Client: How does a binder grip a site made mostly of loops, where histidines and a tryptophan sit among acidic side chains and exposed backbone? It has to cover the rings while satisfying polar groups that would otherwise bond to water. The target is a CHY-type domain-containing protein.

Its sequence is: MTNSPDRSGPSASGETRTTRPPEADSRFTVPLRGVDVDAETRCAHWHSAVDIVALRCGCCDAFYPCASCHEATVGRAFTPWPLARADEPAVLCGACRTLLTPGAYLASGDACPSCGAAFNPGCRAHRGLYFEAPEASGDRAVAAPGS

The starting minibinder, 94 residues long, is: QAPVYWWEMEKARGNKERVKEYYNKAVEHFKKNPGGIYDAIYSFYFYYKYAKGEKEITAEELAEEVIKRFPEFLPIYTPKEIEKFTKEVMFYAQ

Co-folded model of the target and the binder:
Amino acid sequence: MTNSPDRSGPSASGETRTTRPPEADSRFTVPLRGVDVDAETRCAHWHSAVDIVALRCGCCDAFYPCASCHEATVGRAFTPWPLARADEPAVLCGACRTLLTPGAYLASGDACPSCGAAFNPGCRAHRGLYFEAPEASGDRAVAAPGS
Amino acid sequence: QAPVYWWEMEKARGNKERVKEYYNKAVEHFKKNPGGIYDAIYSFYFYYKYAKGEKEITAEELAEEVIKRFPEFLPIYTPKEIEKFTKEVMFYAQ
Repeated sequence: MTNSPDRSGPSASGETRTTRPPEADSRFTVPLRGVDVDAETRCAHWHSAVDIVALRCGCCDAFYPCASCHEATVGRAFTPWPLARADEPAVLCGACRTLLTPGAYLASGDACPSCGAAFNPGCRAHRGLYFEAPEASGDRAVAAPGS
Repeated sequence: QAPVYWWEMEKARGNKERVKEYYNKAVEHFKKNPGGIYDAIYSFYFYYKYAKGEKEITAEELAEEVIKRFPEFLPIYTPKEIEKFTKEVMFYAQ
């Protein structure tokens, strides 16, 4: 009798990957990607009550709950949203799904101007990770306030 | 909704007992809910910074402590990934 059946034959072109790229999340009306994303855009990295903001990446034109989610799905650093497109929405409130321009978000005082839900102040404090700054022709980039 | 533990700890800085209280709540939370590794790292870092430590700590040292306090993240992330996340949190917390 023949031995145990075994379909040996590793794929020559395949890498043995243990992860799949995250697909766009169908719960949202904008392209949104991330790792373990919940209905209010929390993720595997940030999962507190105020981690309810997703940000639009300048390199792939999709929203991510955080820069680490972008790196995990795309394999490179998050690209700040360009100044030339600053009048477009680039922030999603996970609580009410309102879309905000960078300016509206930055002026919000760490709360959604539509629904009042609190936002993690760390995203605004580190705005240079998410939004392109004006050229340094005498202007300083806004730093996180010391306290 | 769960409180934002590290945020409450920062608001309580100057009151070591209150910082410890929020830290203990955070530890209980992350033992049962091992999502939000950045929140866990933040919670330990603010506990170290505002209640426990008096000297500078490197990201490598803090990451070793994070691994010891939250071993539930090791099946999810490698120690090197946890060290990377720890460096990011320490930068964000400035």

Consultant: We can compare each variant with the template, meaning the best design up to that point. All structures and changes in binding here are computed predictions, unconfirmed by measurement.

Client: Binder Trp7, in helix 1, rests against target Pro121. Suppose Trp7→Val were present. Would this become a poorer binder?

Consultant: No, it is predicted to be about as good, so the template stays. The variant's placement on the target is uncertain, however, so I cannot say whether anything replaces the contact between the rings.

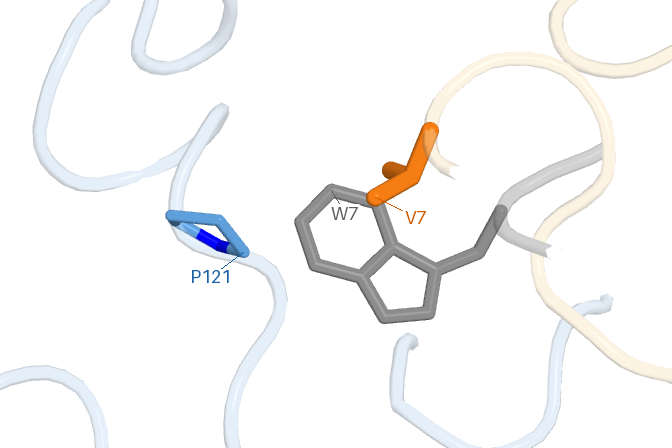
Trp7→Val beside target Pro121, with the old side chain gray, the new one orange and the target residue blue. Only one of the repeated predictions is pictured each time, with dashes for its possible hydrogen bonds; the text counts only contacts that most of the models share.

Client: Binder Phe91, in helix 6, touches target His126. Is the Phe91→Glu variant going to bind worse?

Consultant: No, about equally in the prediction, and it is not adopted. Glutamate finds no lasting partner and the binder shifts, which suggests that the phenyl contact is dispensable.

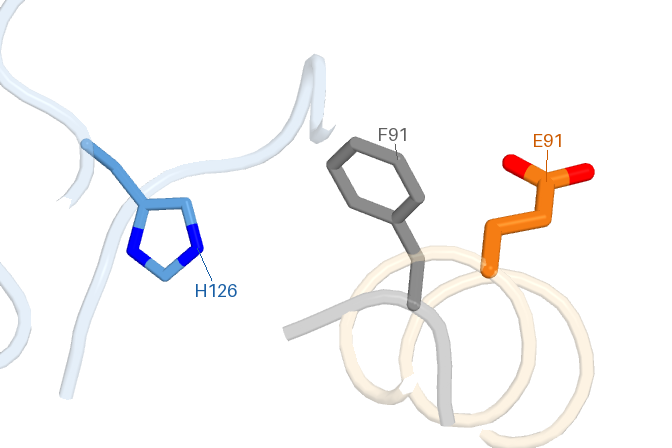
Phe91→Glu with target His126.

Client: Binder Asp39, in helix 3, touches target Trp46 and hydrogen-bonds to the backbone of His47, but lies near the target's negatively charged Asp51. Give me a call on Asp39→Met: keep, cut, or indifferent?

Consultant: Cut; predicted binding worsens. No reliable bound arrangement emerges. Methionine removes the charge repulsion, but losing the hydrogen bond probably costs more.

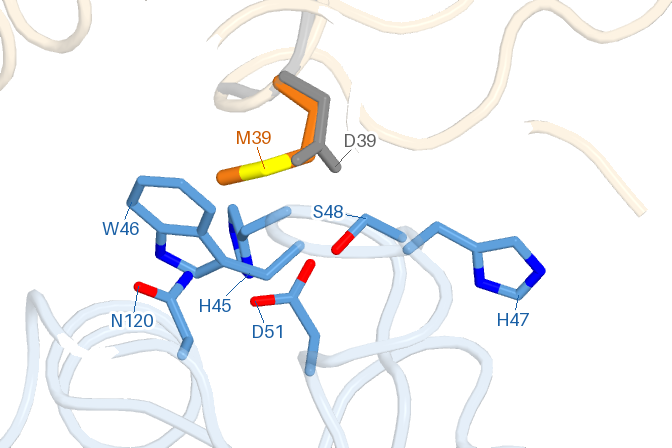
Asp39→Met laid onto the template's pose, with target His45, Trp46, His47, Ser48, Asp51 and Asn120.

Client: Would you expect Asp39→Gln, which offers that same target backbone a neutral amide, to destabilise the complex?

Consultant: Yes, the complex is predicted to be destabilised, and its geometry is unclear. Glutamine can hydrogen-bond but is one carbon longer, so aspartate's short reach or its charge may matter.

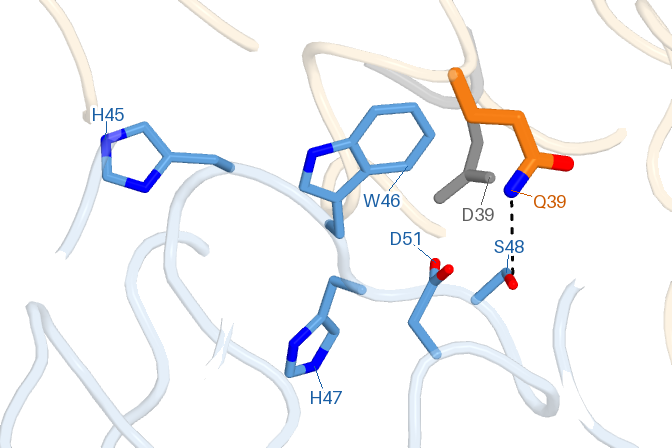
Asp39→Gln with target His45, Trp46, His47, Ser48 and Asp51.

Client: Binder Tyr92, in helix 6, lies against target Trp46, His126 and Leu129. Can the Tyr92→Phe variant out-bind the template?

Consultant: No, it is predicted to tie, and tyrosine stays. Phenylalanine touches the same residues, so the hydroxyl appears to add little.

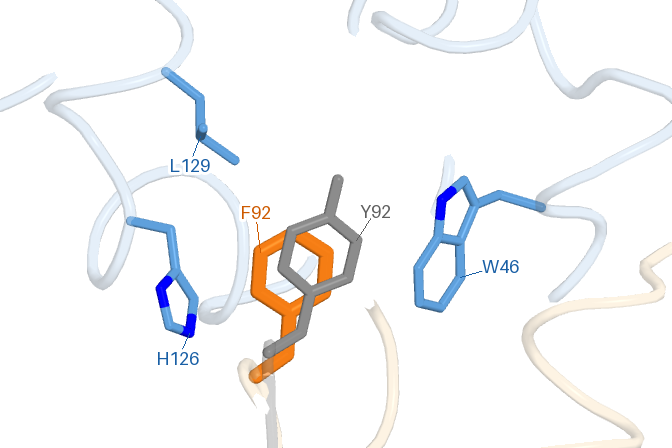
Tyr92→Phe with target Trp46, His126 and Leu129.

Client: Binder Gly36, in the loop before helix 3, shares a backbone hydrogen bond with target Ala44. Would Gly36→Ile leave it binding any differently from the template?

Consultant: Yes, more weakly, by prediction, and with no dependable docking position. A branched side chain may crowd this close approach or disfavor a backbone shape that glycine adopts easily.

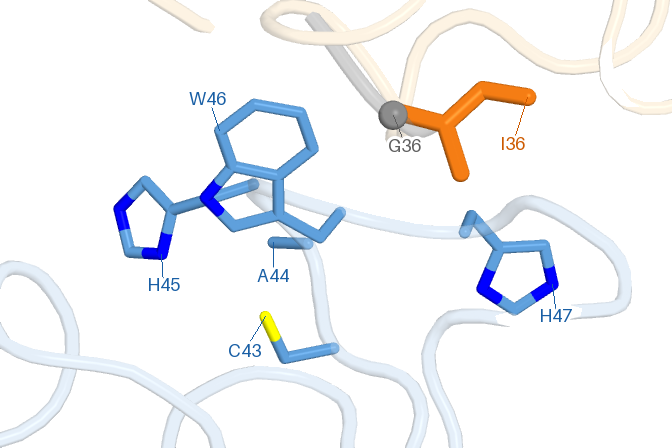
Gly36→Ile laid onto the template's pose, with target Cys43, Ala44, His45, Trp46 and His47.

Client: Binder Ile37, in helix 3, bonds backbone to backbone with target Ala44 and His45, and also leans on that histidine. Suppose Ile37→Lys were present. Would this be a poorer binder?

Consultant: Yes, a poorer one is predicted. Its contacts are unresolved, but a flexible, charged chain plausibly supports the histidine less well than compact isoleucine does.

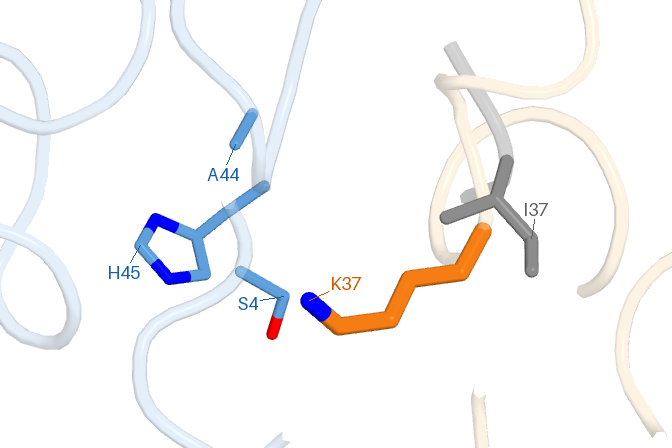
Ile37→Lys with target Ser4, Ala44 and His45.

Client: Ile37→Leu puts an isomer in that spot beside target His45. Is this variant going to bind worse?

Consultant: Yes, worse in the prediction, with no trustworthy placement. Leucine is similarly hydrophobic but branches farther from the backbone, so shape seems to count here too.

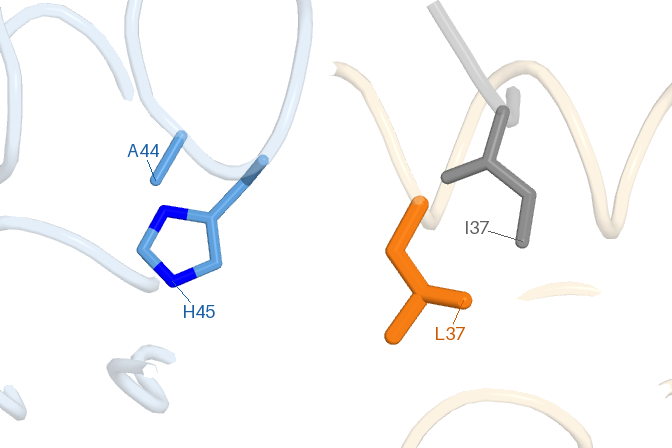
Ile37→Leu with target Ala44 and His45.

Client: Binder Gly35, in the loop before helix 3, only grazes target Ala44 and His47. What is your call on Gly35→Val: keep, cut, or indifferent?

Consultant: Keep; predicted binding improves greatly, and this becomes the template. The binder shifts, and valine settles against both residues. Its methyl groups probably fill space that glycine leaves empty, and it may also stiffen the loop.

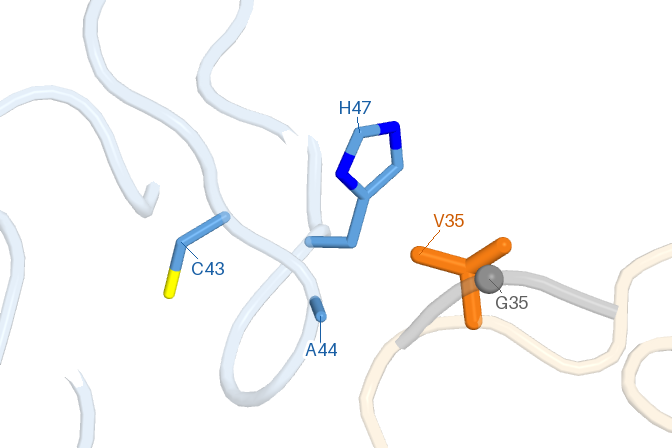
Gly35→Val with target Cys43, Ala44 and His47.

Client: Binder Ala93, in helix 6, has no regular contact with the target. Would you expect Ala93→Val to destabilise the complex?

Consultant: No, computed stability stays about the same, so alanine remains. Valine finds no partner either. Elsewhere, target Ser68 gains packing from binder Tyr38 and a hydrogen bond from binder Glu88, without evident benefit.

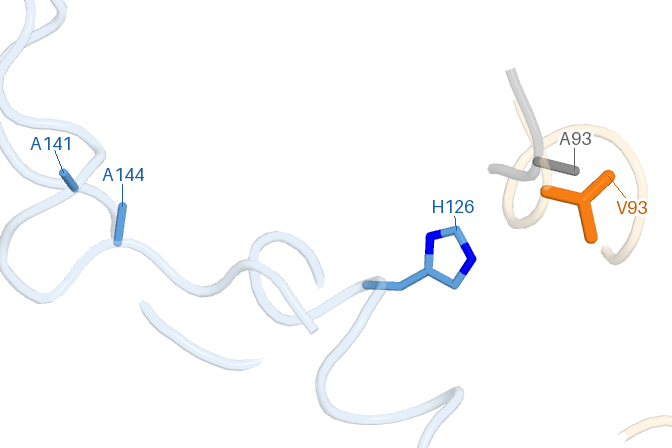
Ala93→Val with target His126, Ala141 and Ala144.

Client: Asp39→Lys reverses the charge of the binder residue that bonds to target His47, near target Asp51. Can this variant out-bind the template?

Consultant: No, it is predicted to fall far short, with no convincing bound structure. Lysine could in principle pair with Asp51, but its ammonium group cannot accept a hydrogen bond from the backbone, which is probably the more valuable interaction.

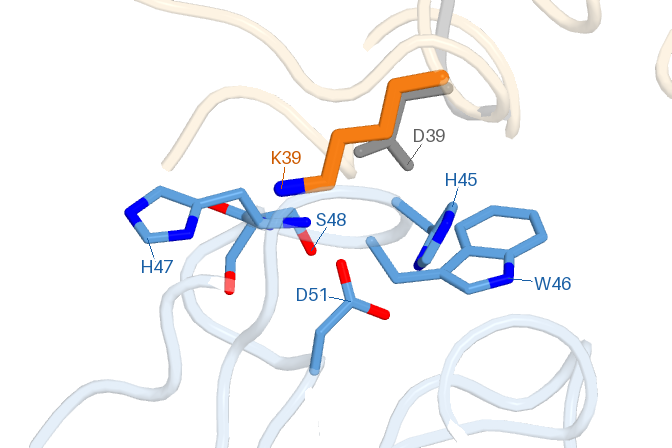
Asp39→Lys laid onto the template's pose, with target His45, Trp46, His47, Ser48 and Asp51.

Client: Would Ile37→Arg, where the binder meets target Ala44 and His45, leave it binding any differently?

Consultant: Yes, far more weakly, according to the prediction. The variant cannot be placed with confidence. As with lysine and leucine, the likely loss is isoleucine's close fit beside the paired backbones, here compounded by bulk and charge.

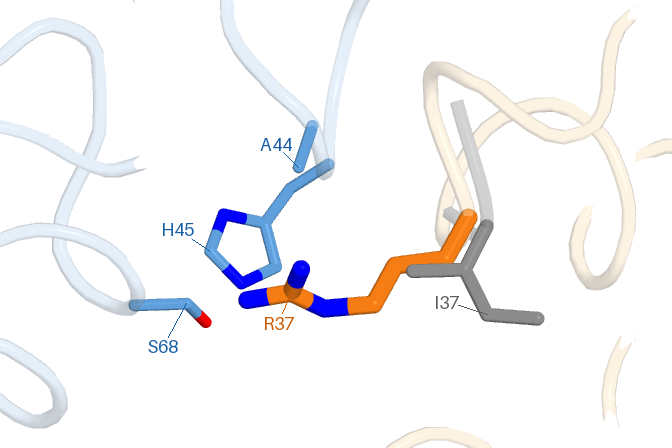
Ile37→Arg laid onto the template's pose, with target Ala44, His45 and Ser68.

Client: Suppose Asp39→Tyr were present, putting a ring where the binder meets target Trp46 and His47. Would this become a poorer binder?

Consultant: Yes, it is modelled as poorer. Tyrosine lies against target Trp46, Ser48 and Asp51, and hydrogen-bonds to Ser48, Asp51 and Asn120, while binder Gln1 also reaches Ser48. But the pose moves, the bond to target His47 disappears, and binder Ile37 loses its bond to target Ala44 and its packing on His45. The new contacts seem to displace more useful ones.

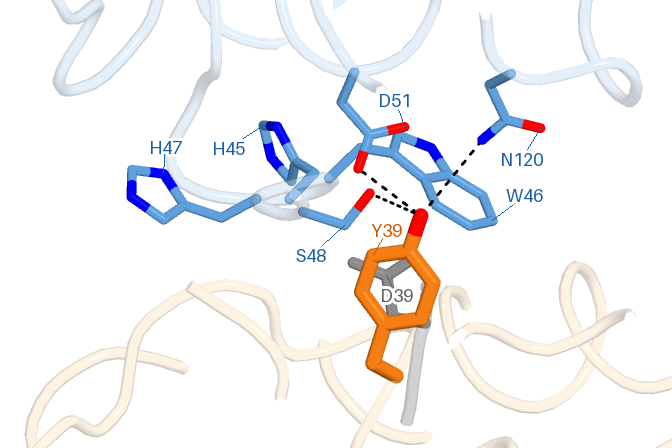
Asp39→Tyr with target His45, Trp46, His47, Ser48, Asp51 and Asn120.

Client: Binder Tyr42, within helix 3, presses on target Trp46. Would you expect Tyr42→Pro to bind worse?

Consultant: Yes, far worse in the prediction, and no clear pose results. Proline removes the aromatic ring and lacks the backbone hydrogen that a helix needs. Either could be responsible, and this mutation cannot separate them.

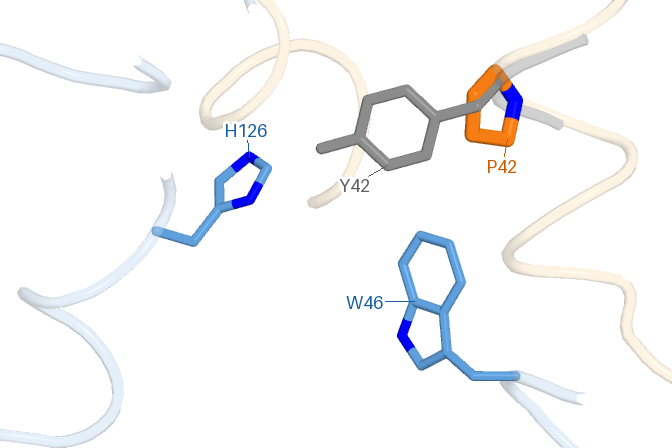
Tyr42→Pro laid onto the template's pose, with target Trp46 and His126.

Client: Binder Lys49, farther along helix 3, has no persistent partner on the target. Give me a call on Lys49→Ala: keep, cut, or indifferent?

Consultant: Keep; computed binding improves greatly, and Ala49 joins Val35 in the template. Alanine makes no lasting contact either, but the binder repositions. Its Pro34 now meets target His47, and its Tyr77 both touches and hydrogen-bonds to target His45. In exchange, binder Val35 leaves His47, binder Gly36 loses its bond to target Ala44, and binder Tyr92 leaves target Leu129. Alanine may steady the helix or alter the binder's internal packing, but no direct contact explains the gain.

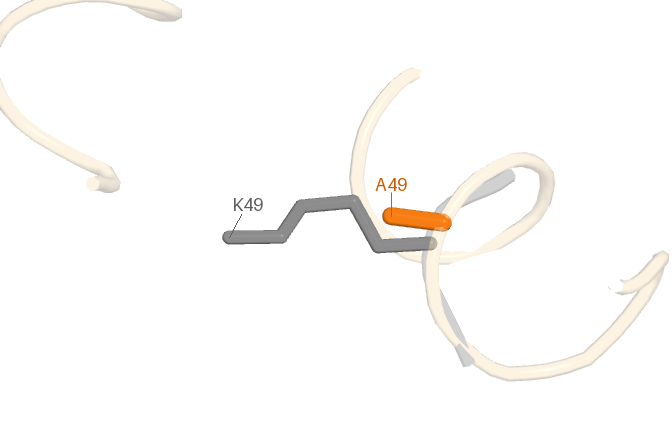
Lys49→Ala with the old binder laid onto the new pose and no target residue close enough to draw.

Client: In this template, binder Tyr92 no longer holds a steady contact. Would you expect Tyr92→Trp to destabilise the complex?

Consultant: No, the complex is predicted to be stabilised, and the mutation is carried into the template. Tryptophan reaches target Trp46, Ala144 and Pro145. Binder Gln1 also gains contact with target Ala49, and binder Phe85 with target His45. The larger ring probably spans a gap that tyrosine cannot in this pose.

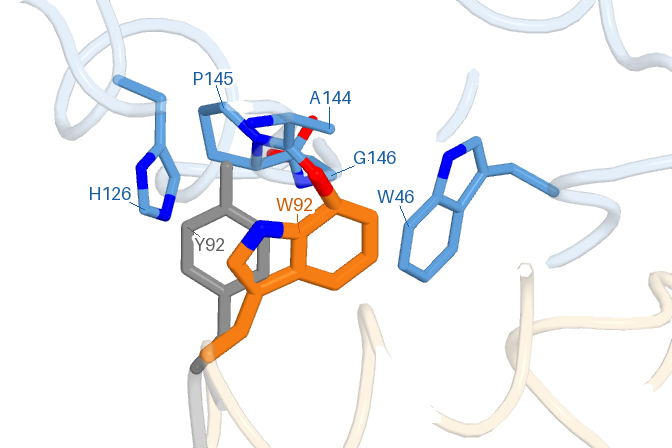
Tyr92→Trp with the old binder laid onto the new pose, beside target Trp46, His126, Ala144, Pro145 and Gly146.

Client: Binder Leu74, in helix 5, does not consistently touch the target. Can the Leu74→Met variant out-bind the template?

Consultant: No, the prediction is a tie, so leucine stays. Methionine also remains off the interface, where one hydrophobic chain presumably serves as well as the other.

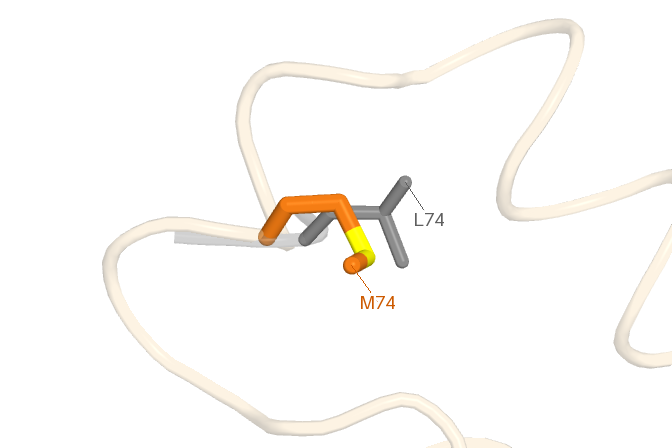
Leu74→Met, with no target residue near enough to show.

Client: Binder Thr78, in a loop next to Tyr77, also lacks a stable target contact. Would Thr78→Tyr leave it binding any differently from the template?

Consultant: Yes, it is expected to bind more weakly, so threonine stays. Tyrosine reaches Gly9, Pro10 and Arg17 near the target's N-terminus, and those added contacts do not explain the loss. Pinning a possibly flexible segment, or disturbing the binder's own loop, might carry a cost.

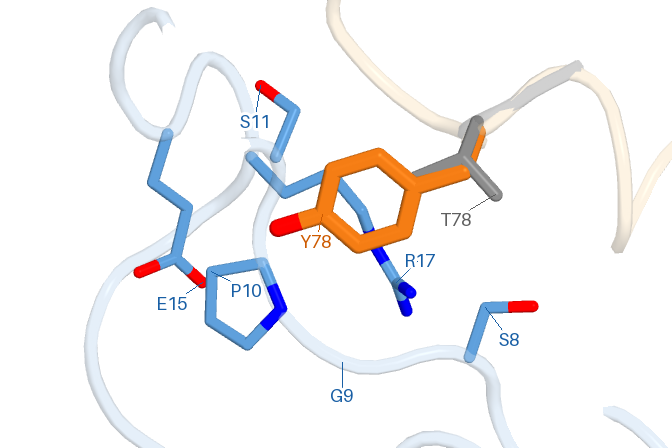
Thr78→Tyr with the old binder laid onto the new pose, beside target Ser8, Gly9, Pro10, Ser11, Glu15 and Arg17.

Client: Which design ranks highest overall?

Consultant: The one carrying Gly35→Val + Lys49→Ala + Tyr92→Trp. It is predicted to bind far better than the start, and its interface is modelled with confidence.

Its sequence is: QAPVYWWEMEKARGNKERVKEYYNKAVEHFKKNPVGIYDAIYSFYFYYAYAKGEKEITAEELAEEVIKRFPEFLPIYTPKEIEKFTKEVMFWAQ

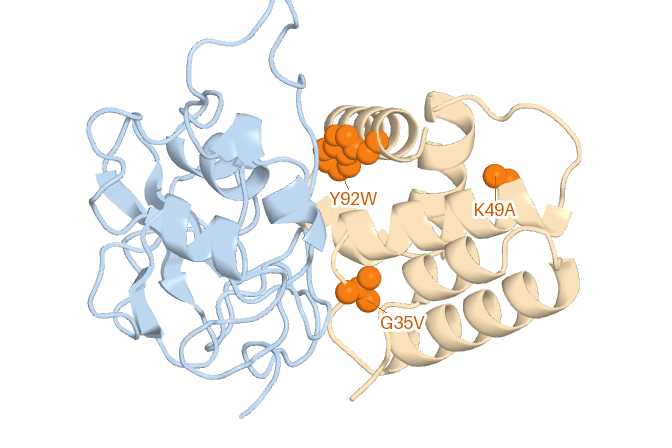
The whole final complex, with the target pale blue, the binder pale orange, and binder side chains Val35, Ala49 and Trp92 as orange spheres.

Client: So what does this target want from a binder?

Consultant: The predictions favor a close fit to the target loop from Ala44 to His47. Binder Ile37 and Tyr38 pair with its backbone, and binder Asp39 adds a hydrogen bond to it. Isoleucine at 37 and aspartate at 39 outrank every replacement tried, even with a like charge near the aspartate.

Around that core, they favor aromatic side chains. Binder Tyr38, Tyr77 and Phe85 cover target His45, while binder Tyr38, Tyr42 and Trp92 cover target Trp46. Binder Lys84 forms a salt bridge with target Glu71, though no variant tests its worth. Valine at binder position 35 and alanine at 49 are also favored, although neither holds a steady target contact in the final model.

The predictions argue against long positive side chains at binder positions 37 and 39, a bulky replacement for Gly36, proline within helix 3 and tyrosine at 78. Extra contacts are no guarantee of better predicted binding, especially when they disturb the backbone pairing.